Designing a nanobody against the thioesterase YigI

How does a binder grip a surface where small alanines and glycines sit beside long, charged arginines and glutamates? Nonpolar patches need close cover, while buried polar groups need partners to replace water. That is the problem posed by this site on YigI, a medium/long-chain acyl-CoA thioesterase from Hyphomicrobiales.

Target sequence: MTAPFDPAAAGWETVDMSEFMDLIGPVWQRADAAGLLHGLVVEGKHRNRNGVVHGGVMATLLDMALGRVAAEAQGGRRQATISLDLQFLAPVETGEFLVAEGRVVRATRSILFMQGTLRVEDRVCAVGQGVWKILGT

Starting nanobody: QVQLVESGGGLVQPGGSLRLSCAASGFTIGENIVTWVRQAPGKGPEWIAVILQLGGTLRTDSTKGRFTISRDNAKNTLYLQMTSLKPEDTALYYCAKKPDFLTLKFYRGPGTQVTVSS

This is the structural model for those sequences.
Amino acid sequence: MTAPFDPAAAGWETVDMSEFMDLIGPVWQRADAAGLLHGLVVEGKHRNRNGVVHGGVMATLLDMALGRVAAEAQGGRRQATISLDLQFLAPVETGEFLVAEGRVVRATRSILFMQGTLRVEDRVCAVGQGVWKILGT
Amino acid sequence: QVQLVESGGGLVQPGGSLRLSCAASGFTIGENIVTWVRQAPGKGPEWIAVILQLGGTLRTDSTKGRFTISRDNAKNTLYLQMTSLKPEDTALYYCAKKPDFLTLKFYRGPGTQVTVSS
Repeated sequence: MTAPFDPAAAGWETVDMSEFMDLIGPVWQRADAAGLLHGLVVEGKHRNRNGVVHGGVMATLLDMALGRVAAEAQGGRRQATISLDLQFLAPVETGEFLVAEGRVVRATRSILFMQGTLRVEDRVCAVGQGVWKILGT
Repeated sequence: QVQLVESGGGLVQPGGSLRLSCAASGFTIGENIVTWVRQAPGKGPEWIAVILQLGGTLRTDSTKGRFTISRDNAKNTLYLQMTSLKPEDTALYYCAKKPDFLTLKFYRGPGTQVTVSS
């Protein structure tokens, strides 16, 4: 057996998460040249009946990651997801480290348009785009 | 054509300060994720700080808060304010534009040398 990827050794830190994300997690984060990144070590609990990562897990990771990138980009105000559309491009296997990257496409006073990817190393496994509402506006 | 040109490096004594500049052309700095990276001799690149599209910033813990990224959108210029410089900060410093969302390709400048020596 190959040794599993160790995010802590690669400079990732766990994210404090709420009850639902604890079921999916642990989720990792790391800042670098691409901005704020989020990662998930894929385990048995994430699999669908075909033995690859469930699309719902991929959607959950990207939803959480884009919301956190949105918050970081604009000073930590809270947001809620209005929409998130994904295209699943490649399967993800148990033991792989799935990384979410996101960016702001456009912002208004109360709306953020977001774009993101899910990747294992250089393999793009999903792309997504969505809309977030800035709360309290 | 995308270009990034760094300046402001040089020889400085420990404890000193420098402000690095990165003049950008071919794209709008305020609409992009733009970053500072350094590379010491014989070592791999080390990310220092990034400024996000809405002005939020992130920086590496290894510099202990001594380095601050900023930008001037009117001048299309990125800055790195460095303070309390130490010999281990000696490196080539360059700015880079965040790769395309679907690729890992970087546009970077040639860099400016910072040397911290007593």

Every structure and every shift in binding here is computed, not measured. Each candidate is built from the best design so far, called the parent. Residues belong to the nanobody unless assigned to the target, and numbering is sequential along each chain, following no antibody scheme. CDR1, CDR2 and CDR3 are the nanobody's binding loops.

1. Gln53 in CDR2 hydrogen-bonds to the backbone of target Val104, Thr57 grazes target Glu72, and Lys98 in CDR3 forms a salt bridge with target Glu101. Would you agree that Gln53Tyr, Thr57Ser and Lys98Arg make a better binder? The prediction disagrees: binding is far worse, and no reliable pose emerges. Tyrosine may crowd the target backbone, but the changes cannot be judged separately.

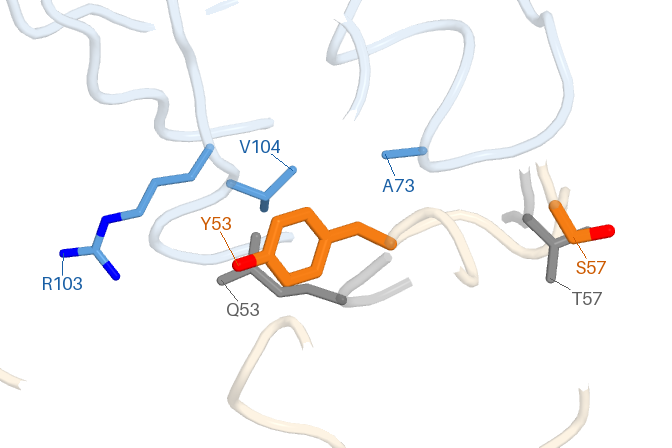
Gln53Tyr and Thr57Ser on the parent's pose near target Ala73, Arg103 and Val104, with old side chains gray, new ones orange and target residues blue. These views use one predicted model apiece and draw its polar contacts as dashes; the text follows the consensus of the predictions, so the two can differ.

2. Leu52 in CDR2 rests against target Glu72 and Ala73. In CDR3, Phe101 covers the target strands at Glu101 to Arg103 and Gln115 to Thr117, while Leu102 brushes target Val127. Do Leu52Val, Phe101Lys and Leu102Ile tighten binding? No, predicted binding is far weaker, with no dependable pose. Burying lysine's charge where a nonpolar ring sat is one plausible cost.

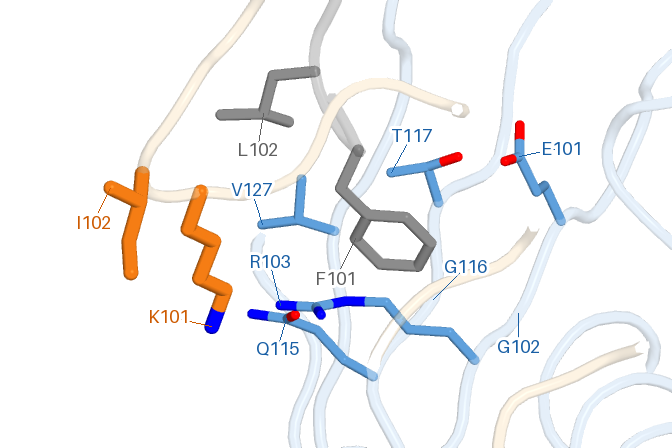
Phe101Lys and Leu102Ile on the parent's pose, near target Gly102, Gly116 and Val127.

3. Val50 in CDR2 skims the target loop around Ala33, Lys98 pairs with target Glu101, and Leu104 in CDR3 leans on target Arg119 and Asp122. How do Val50Asn, Lys98Thr and Leu104Ile affect affinity? Predicted affinity falls sharply, and the nanobody's placement is uncertain. Threonine cannot make the salt bridge, which may contribute.

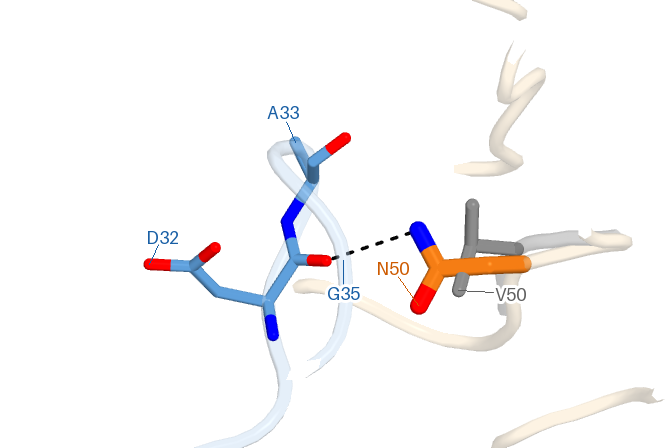
Val50Asn beside target Asp32, Ala33 and Gly35.

4. Phe101 lies across the target strands around Gly102 and Gly116. Is it fair to claim that Phe101Leu improves on the parent? Yes, it is predicted to bind better and becomes the parent. Leucine covers the same residues and adds a hydrogen bond, involving backbone, with target Arg119. The smaller nonpolar side chain may let the loop settle closer.

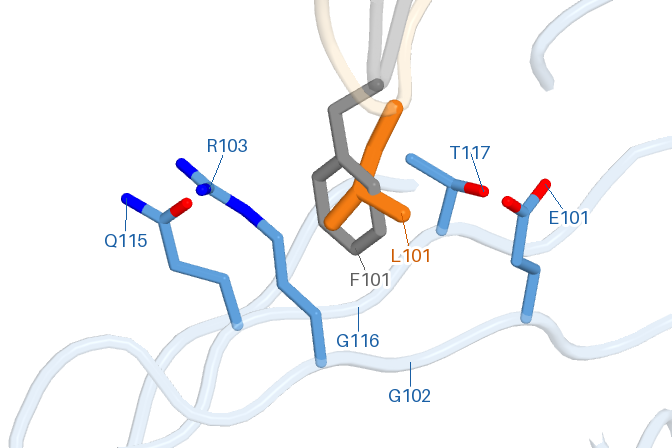
Phe101Leu against target Glu101 to Arg103 and Gln115 to Thr117.

5. Leu52 meets the target helix at Glu72 and Ala73. Does the Leu52Tyr candidate bind more tightly? No, modelled binding is weaker. Tyrosine keeps those contacts and hydrogen-bonds to the backbone of target Leu36, while framework Trp47 bonds to that of target Ala31. However, Leu58 loses its packing against target Ala31, as does Leu101 against target Thr117. Accommodating the ring may cost more than the new bonds repay in this parent.

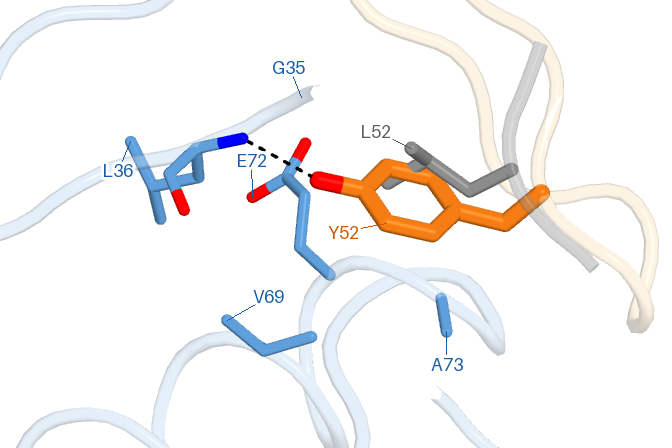
Leu52Tyr among target Leu36, Val69, Glu72 and Ala73.

6. Within CDR3, Pro99 makes no lasting contact, Leu101 covers the target strands, and Leu104 meets target Arg119 and Asp122. What do Pro99Ala, Leu101Phe and Leu104Pro do to affinity? They have no discernible predicted effect, so the parent stays. Phe101 lacks the bond to target Arg119, Pro104 only grazes target Asp122, and Ala99 stays clear. The contacts do not explain why these losses are tolerated.

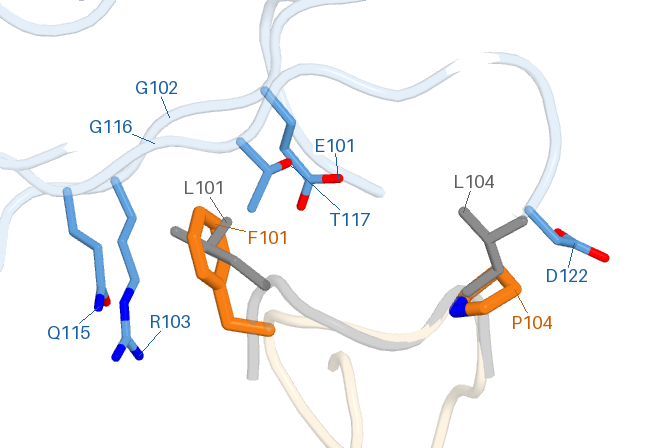
Leu101Phe and Leu104Pro near target Gly102, Gly116 and Asp122.

7. Now Leu101Phe and Leu104Pro come with Leu52Ile, at the contact with target Glu72 and Ala73. Would you call this candidate a better binder than the parent? It is predicted to be far worse, with no trustworthy pose. Since the CDR3 pair is tolerated alongside Pro99Ala, suspicion falls on isoleucine, which branches near the backbone, though the comparison does not isolate it.

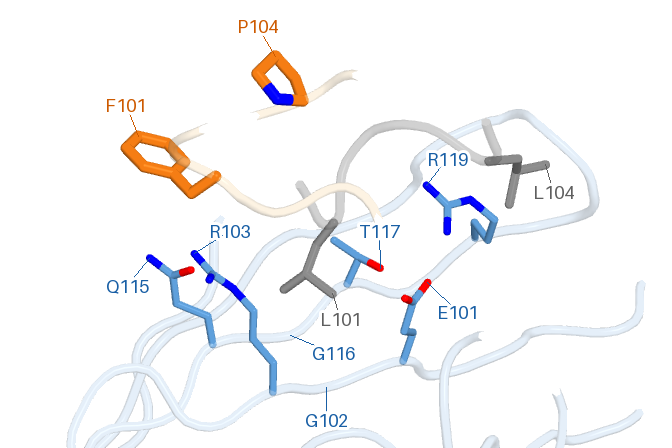
Leu101Phe and Leu104Pro on the parent's pose, near target Gly102, Gly116 and Arg119.

8. Leu52 touches the target helix, Gln53 bonds to target Val104, and Pro99 has no steady partner. Do Leu52Tyr, Gln53Glu and Pro99Lys give tighter binding? Yes, computed binding is tighter, and all are carried forward. Glu53 keeps the backbone bond and adds a salt bridge with target Arg103, which also gains a hydrogen bond with Glu31 in CDR1. Tyr52 reaches target Leu36 and Val69, while Lys99 stays free. Because tyrosine alone was unfavorable, the new charge pair is a likely contributor.

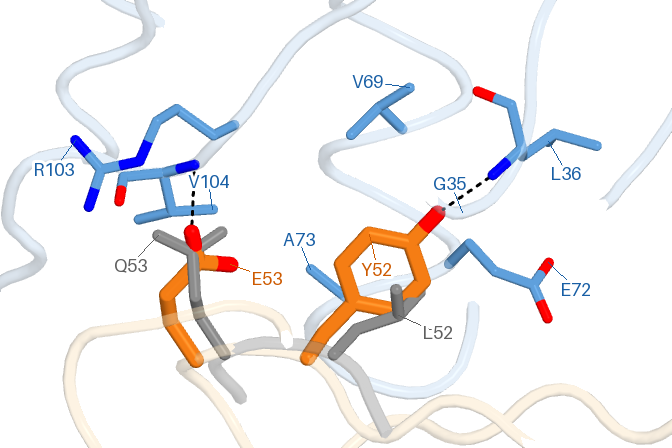
Leu52Tyr and Gln53Glu with target Leu36, Val69, Arg103 and Val104.

9. Asn32 in CDR1 makes no lasting contact, Tyr52 spans target Leu36 and the helix, and Gly55 brushes target Ala73. How does affinity respond to Asn32Val, Tyr52Lys and Gly55Asp? It drops steeply in the prediction, leaving no credible pose. New charges beside the partly nonpolar helix surface may be hard to accommodate.

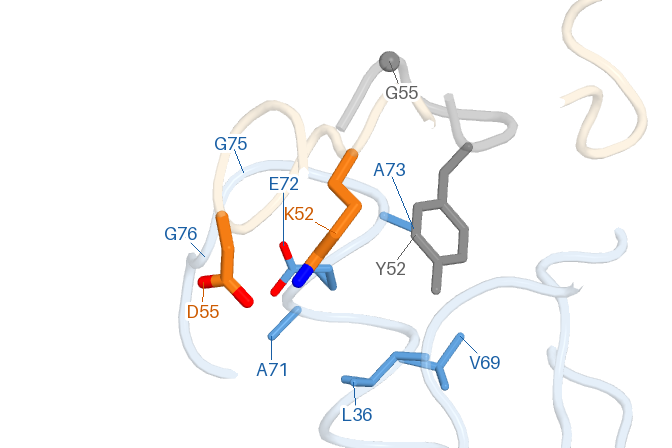
Tyr52Lys and Gly55Asp on the parent's pose, near target Leu36, Glu72 and Ala73.

10. Lys105 in CDR3 has no stable contact with the target. Would you agree that Lys105Glu makes a better binder? The prediction puts it about equal, and the parent stays. Glutamate finds no partner either, which probably explains why reversing the charge matters so little.

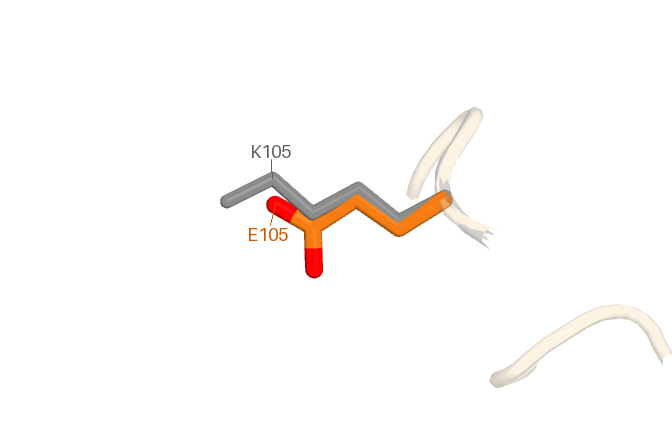
Lys105Glu, with no target residue close enough to draw.

11. Gly56 in CDR2 bonds backbone to backbone with target Ala73, Lys98 pairs with target Glu101, and Leu102 skims target Val124 and Val127. Do Gly56Val, Lys98Glu and Leu102Asp strengthen binding? No, it is expected to be far weaker, and no pose is convincing. Valine could distort the backbone bond, glutamate could repel target Glu101, and aspartate may suit the valines poorly.

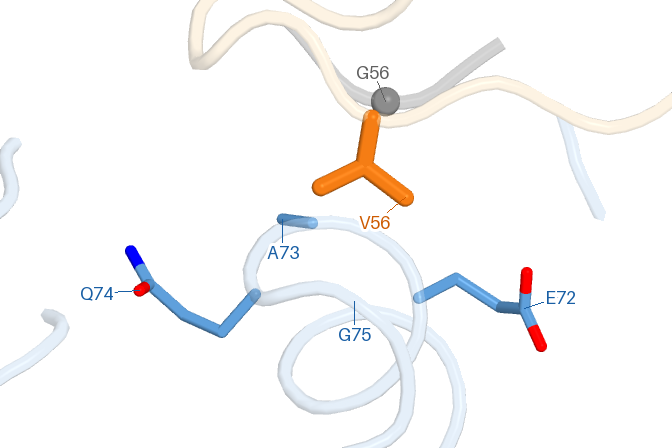
Gly56Val beside target Glu72, Ala73, Gln74 and Gly75.

12. Glu53 pairs with target Arg103, while Leu102 and Thr103 lightly touch target Arg119. What is the effect of Glu53Gln, Leu102Asn and Thr103Asn? Modelled affinity decreases greatly. Gln53 still bonds to target Val104, but target Arg103 loses both the salt bridge and its bond with Glu31. Neither asparagine touches target Arg119. This supports a role for the charge at 53, although the asparagines may share the blame.

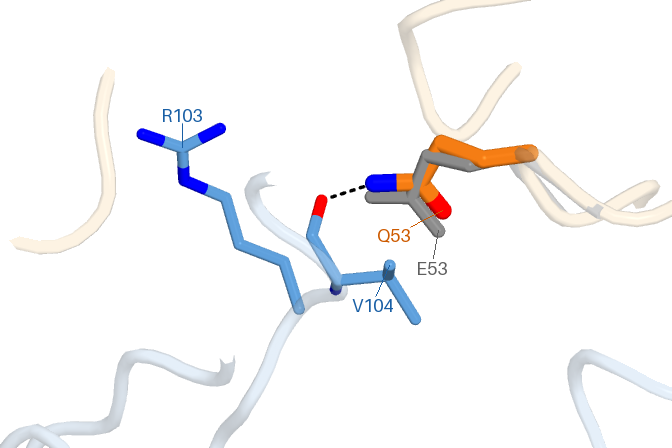
Glu53Gln beside target Arg103 and Val104.

13. Leu54 in CDR2 lies against target Gln74 and Ala107, Leu101 covers the target strands, and Leu102 grazes nearby target valines. Does a claim of better binding hold for Leu54Tyr, Leu101Asn and Leu102Asp? No, predicted binding is far worse, without a reliable pose. Making both CDR3 leucines polar probably sacrifices nonpolar burial, and the larger residue at 54 may add strain.

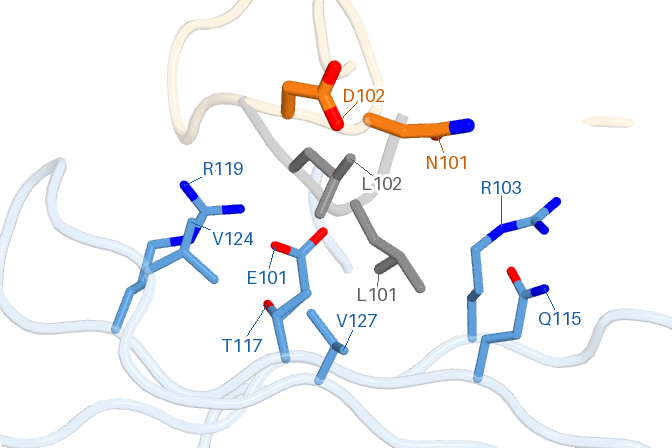
Leu101Asn and Leu102Asp near target Thr117, Arg119, Val124 and Val127.

14. Gly30 in CDR1 and Asp100 and Lys105 in CDR3 all lack steady target contacts. Does a candidate with Gly30Ser, Asp100Ser and Lys105Glu bind more tightly? Yes, it is predicted to, and it becomes the parent. None of the new residues engages the target; elsewhere, Lys98 gains contact with target Ala34 and Leu101 loses target Gly102. The contacts offer no clear explanation. Lys105Glu alone was neutral, so the serines may help indirectly through loop shape.

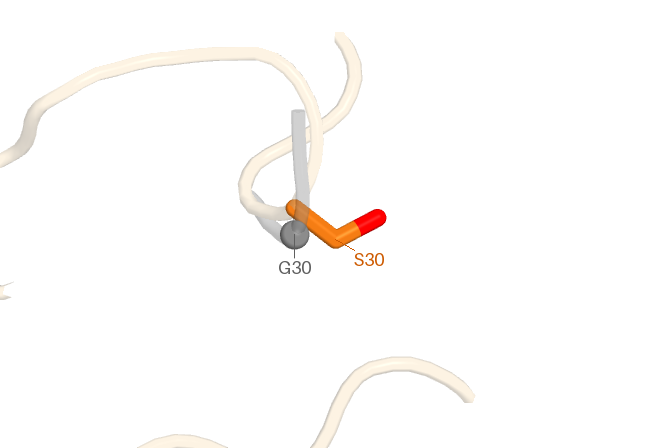
Gly30Ser, with no target residue close enough to draw.

15. Tyr52 bonds to target Leu36 and rests on target Val69, Glu72 and Ala73. What does Tyr52Leu do to affinity? Computed affinity decreases. Leucine keeps only target Glu72 and Ala73, and Glu53 loses its salt bridge despite still touching target Arg103. Leucine outperformed tyrosine in an earlier parent, so the preference seems to depend on the surrounding residues, perhaps Glu53.

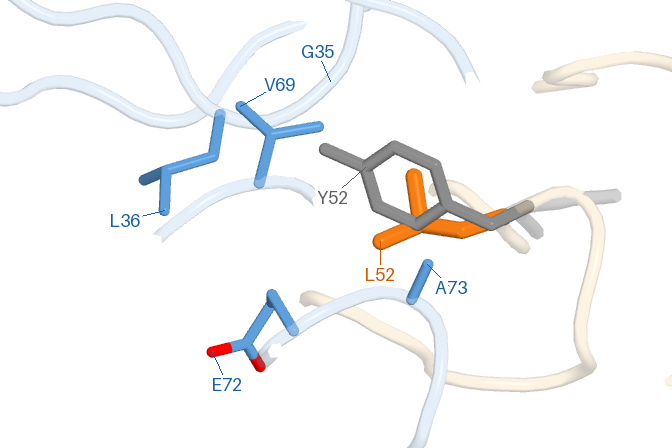
Tyr52Leu among target Leu36, Val69, Glu72 and Ala73.

16. Val50 now sits against target Ala33 and Gly35. Would you agree that Val50Ala improves binding? The prediction disagrees; this candidate binds worse. Ala50 makes no lasting contact, and Trp47 shifts its hydrogen bond from the backbone of target Ala31 to that of target Asp32. Alanine is probably too short to fill the space against this loop.

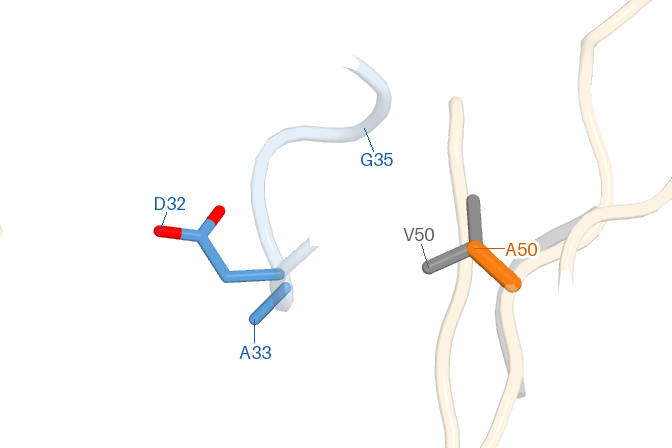
Val50Ala beside target Asp32, Ala33 and Gly35.

17. Tyr52 still links the backbone of target Leu36 with the target helix. Does Tyr52Met tighten binding? No, predicted binding is essentially unchanged, and tyrosine stays. Methionine touches target Glu72 and Ala73 without the hydrogen bond, so that bond appears dispensable. Unlike leucine, this flexible side chain leaves the Glu53 salt bridge intact, which may explain the difference.

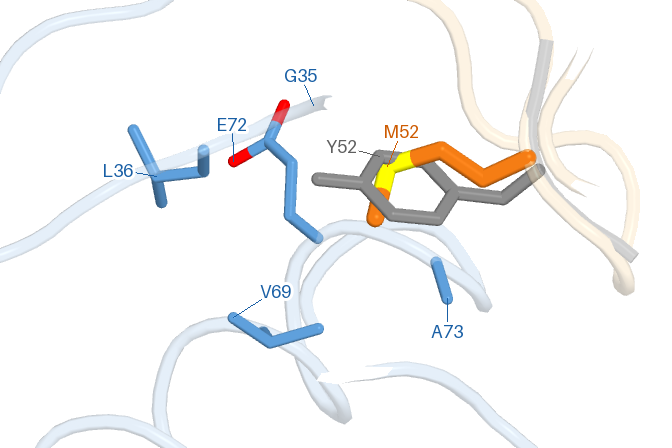
Tyr52Met among target Leu36, Val69, Glu72 and Ala73.

18. Glu31 bonds with target Arg103, Tyr52 lies on the target helix, and Phe106 in CDR3 covers target Ala33 and Ala34. How do Glu31Arg, Tyr52Lys and Phe106Tyr affect affinity? It is predicted to decrease. Arg31 presses against the like-charged target Arg106, Lys52 merely brushes target Gly35 and Glu72, and Tyr106 retains only target Ala33. Repulsion and lost packing probably both contribute.

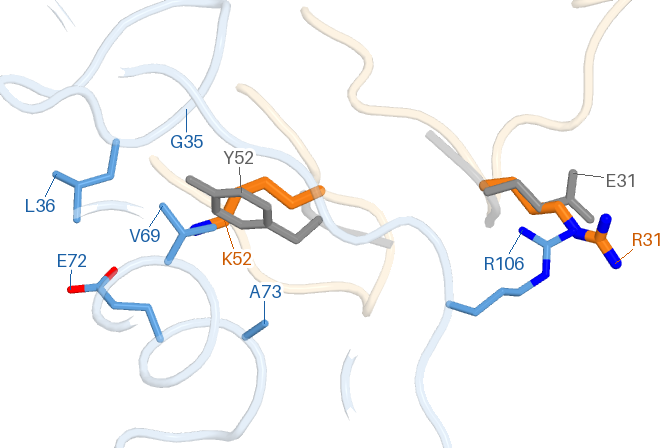
Tyr52Lys and Glu31Arg with target Gly35, Glu72 and Arg106.

The best design overall is candidate 14, predicted to bind far better than the start. It carries Gly30Ser, Leu52Tyr, Gln53Glu, Pro99Lys, Asp100Ser, Phe101Leu and Lys105Glu.

Final sequence: QVQLVESGGGLVQPGGSLRLSCAASGFTISENIVTWVRQAPGKGPEWIAVIYELGGTLRTDSTKGRFTISRDNAKNTLYLQMTSLKPEDTALYYCAKKKSLLTLEFYRGPGTQVTVSS

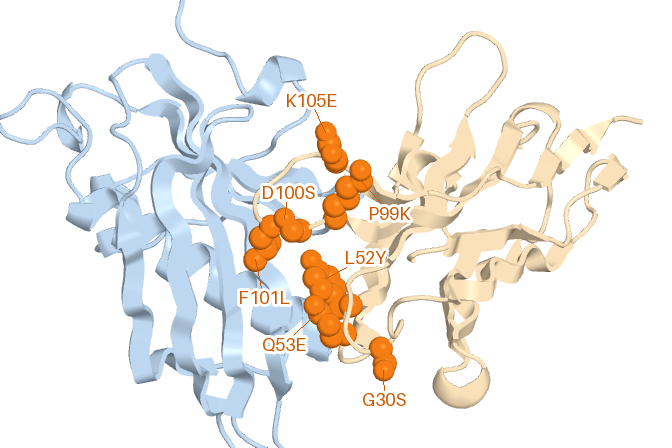
The final complex, with the target pale blue, the nanobody pale orange and side chains that differ from the start as orange spheres.

What, then, does this target want? The predictions favor nonpolar cover flanked by matched charges. Leucine at 101 suits the target strands around Gly102 and Gly116. Valine is preferred to alanine at 50, where it joins Trp47 and Phe106 around target Ala33. Glutamate at 53 pairs with target Arg103, and lysine at 98 with target Glu101, although neither is tested alone. With Glu53 present, tyrosine or methionine at 52 suits the target helix, where Gly56 supplies a backbone bond.

The predictions disfavor candidates with polar or charged residues at 101 and 102, lysine, valine or isoleucine at 52, replacements for Lys98, or a positive charge facing target Arg106. Those warnings all come from combined changes, so each is best treated as a hypothesis about its position.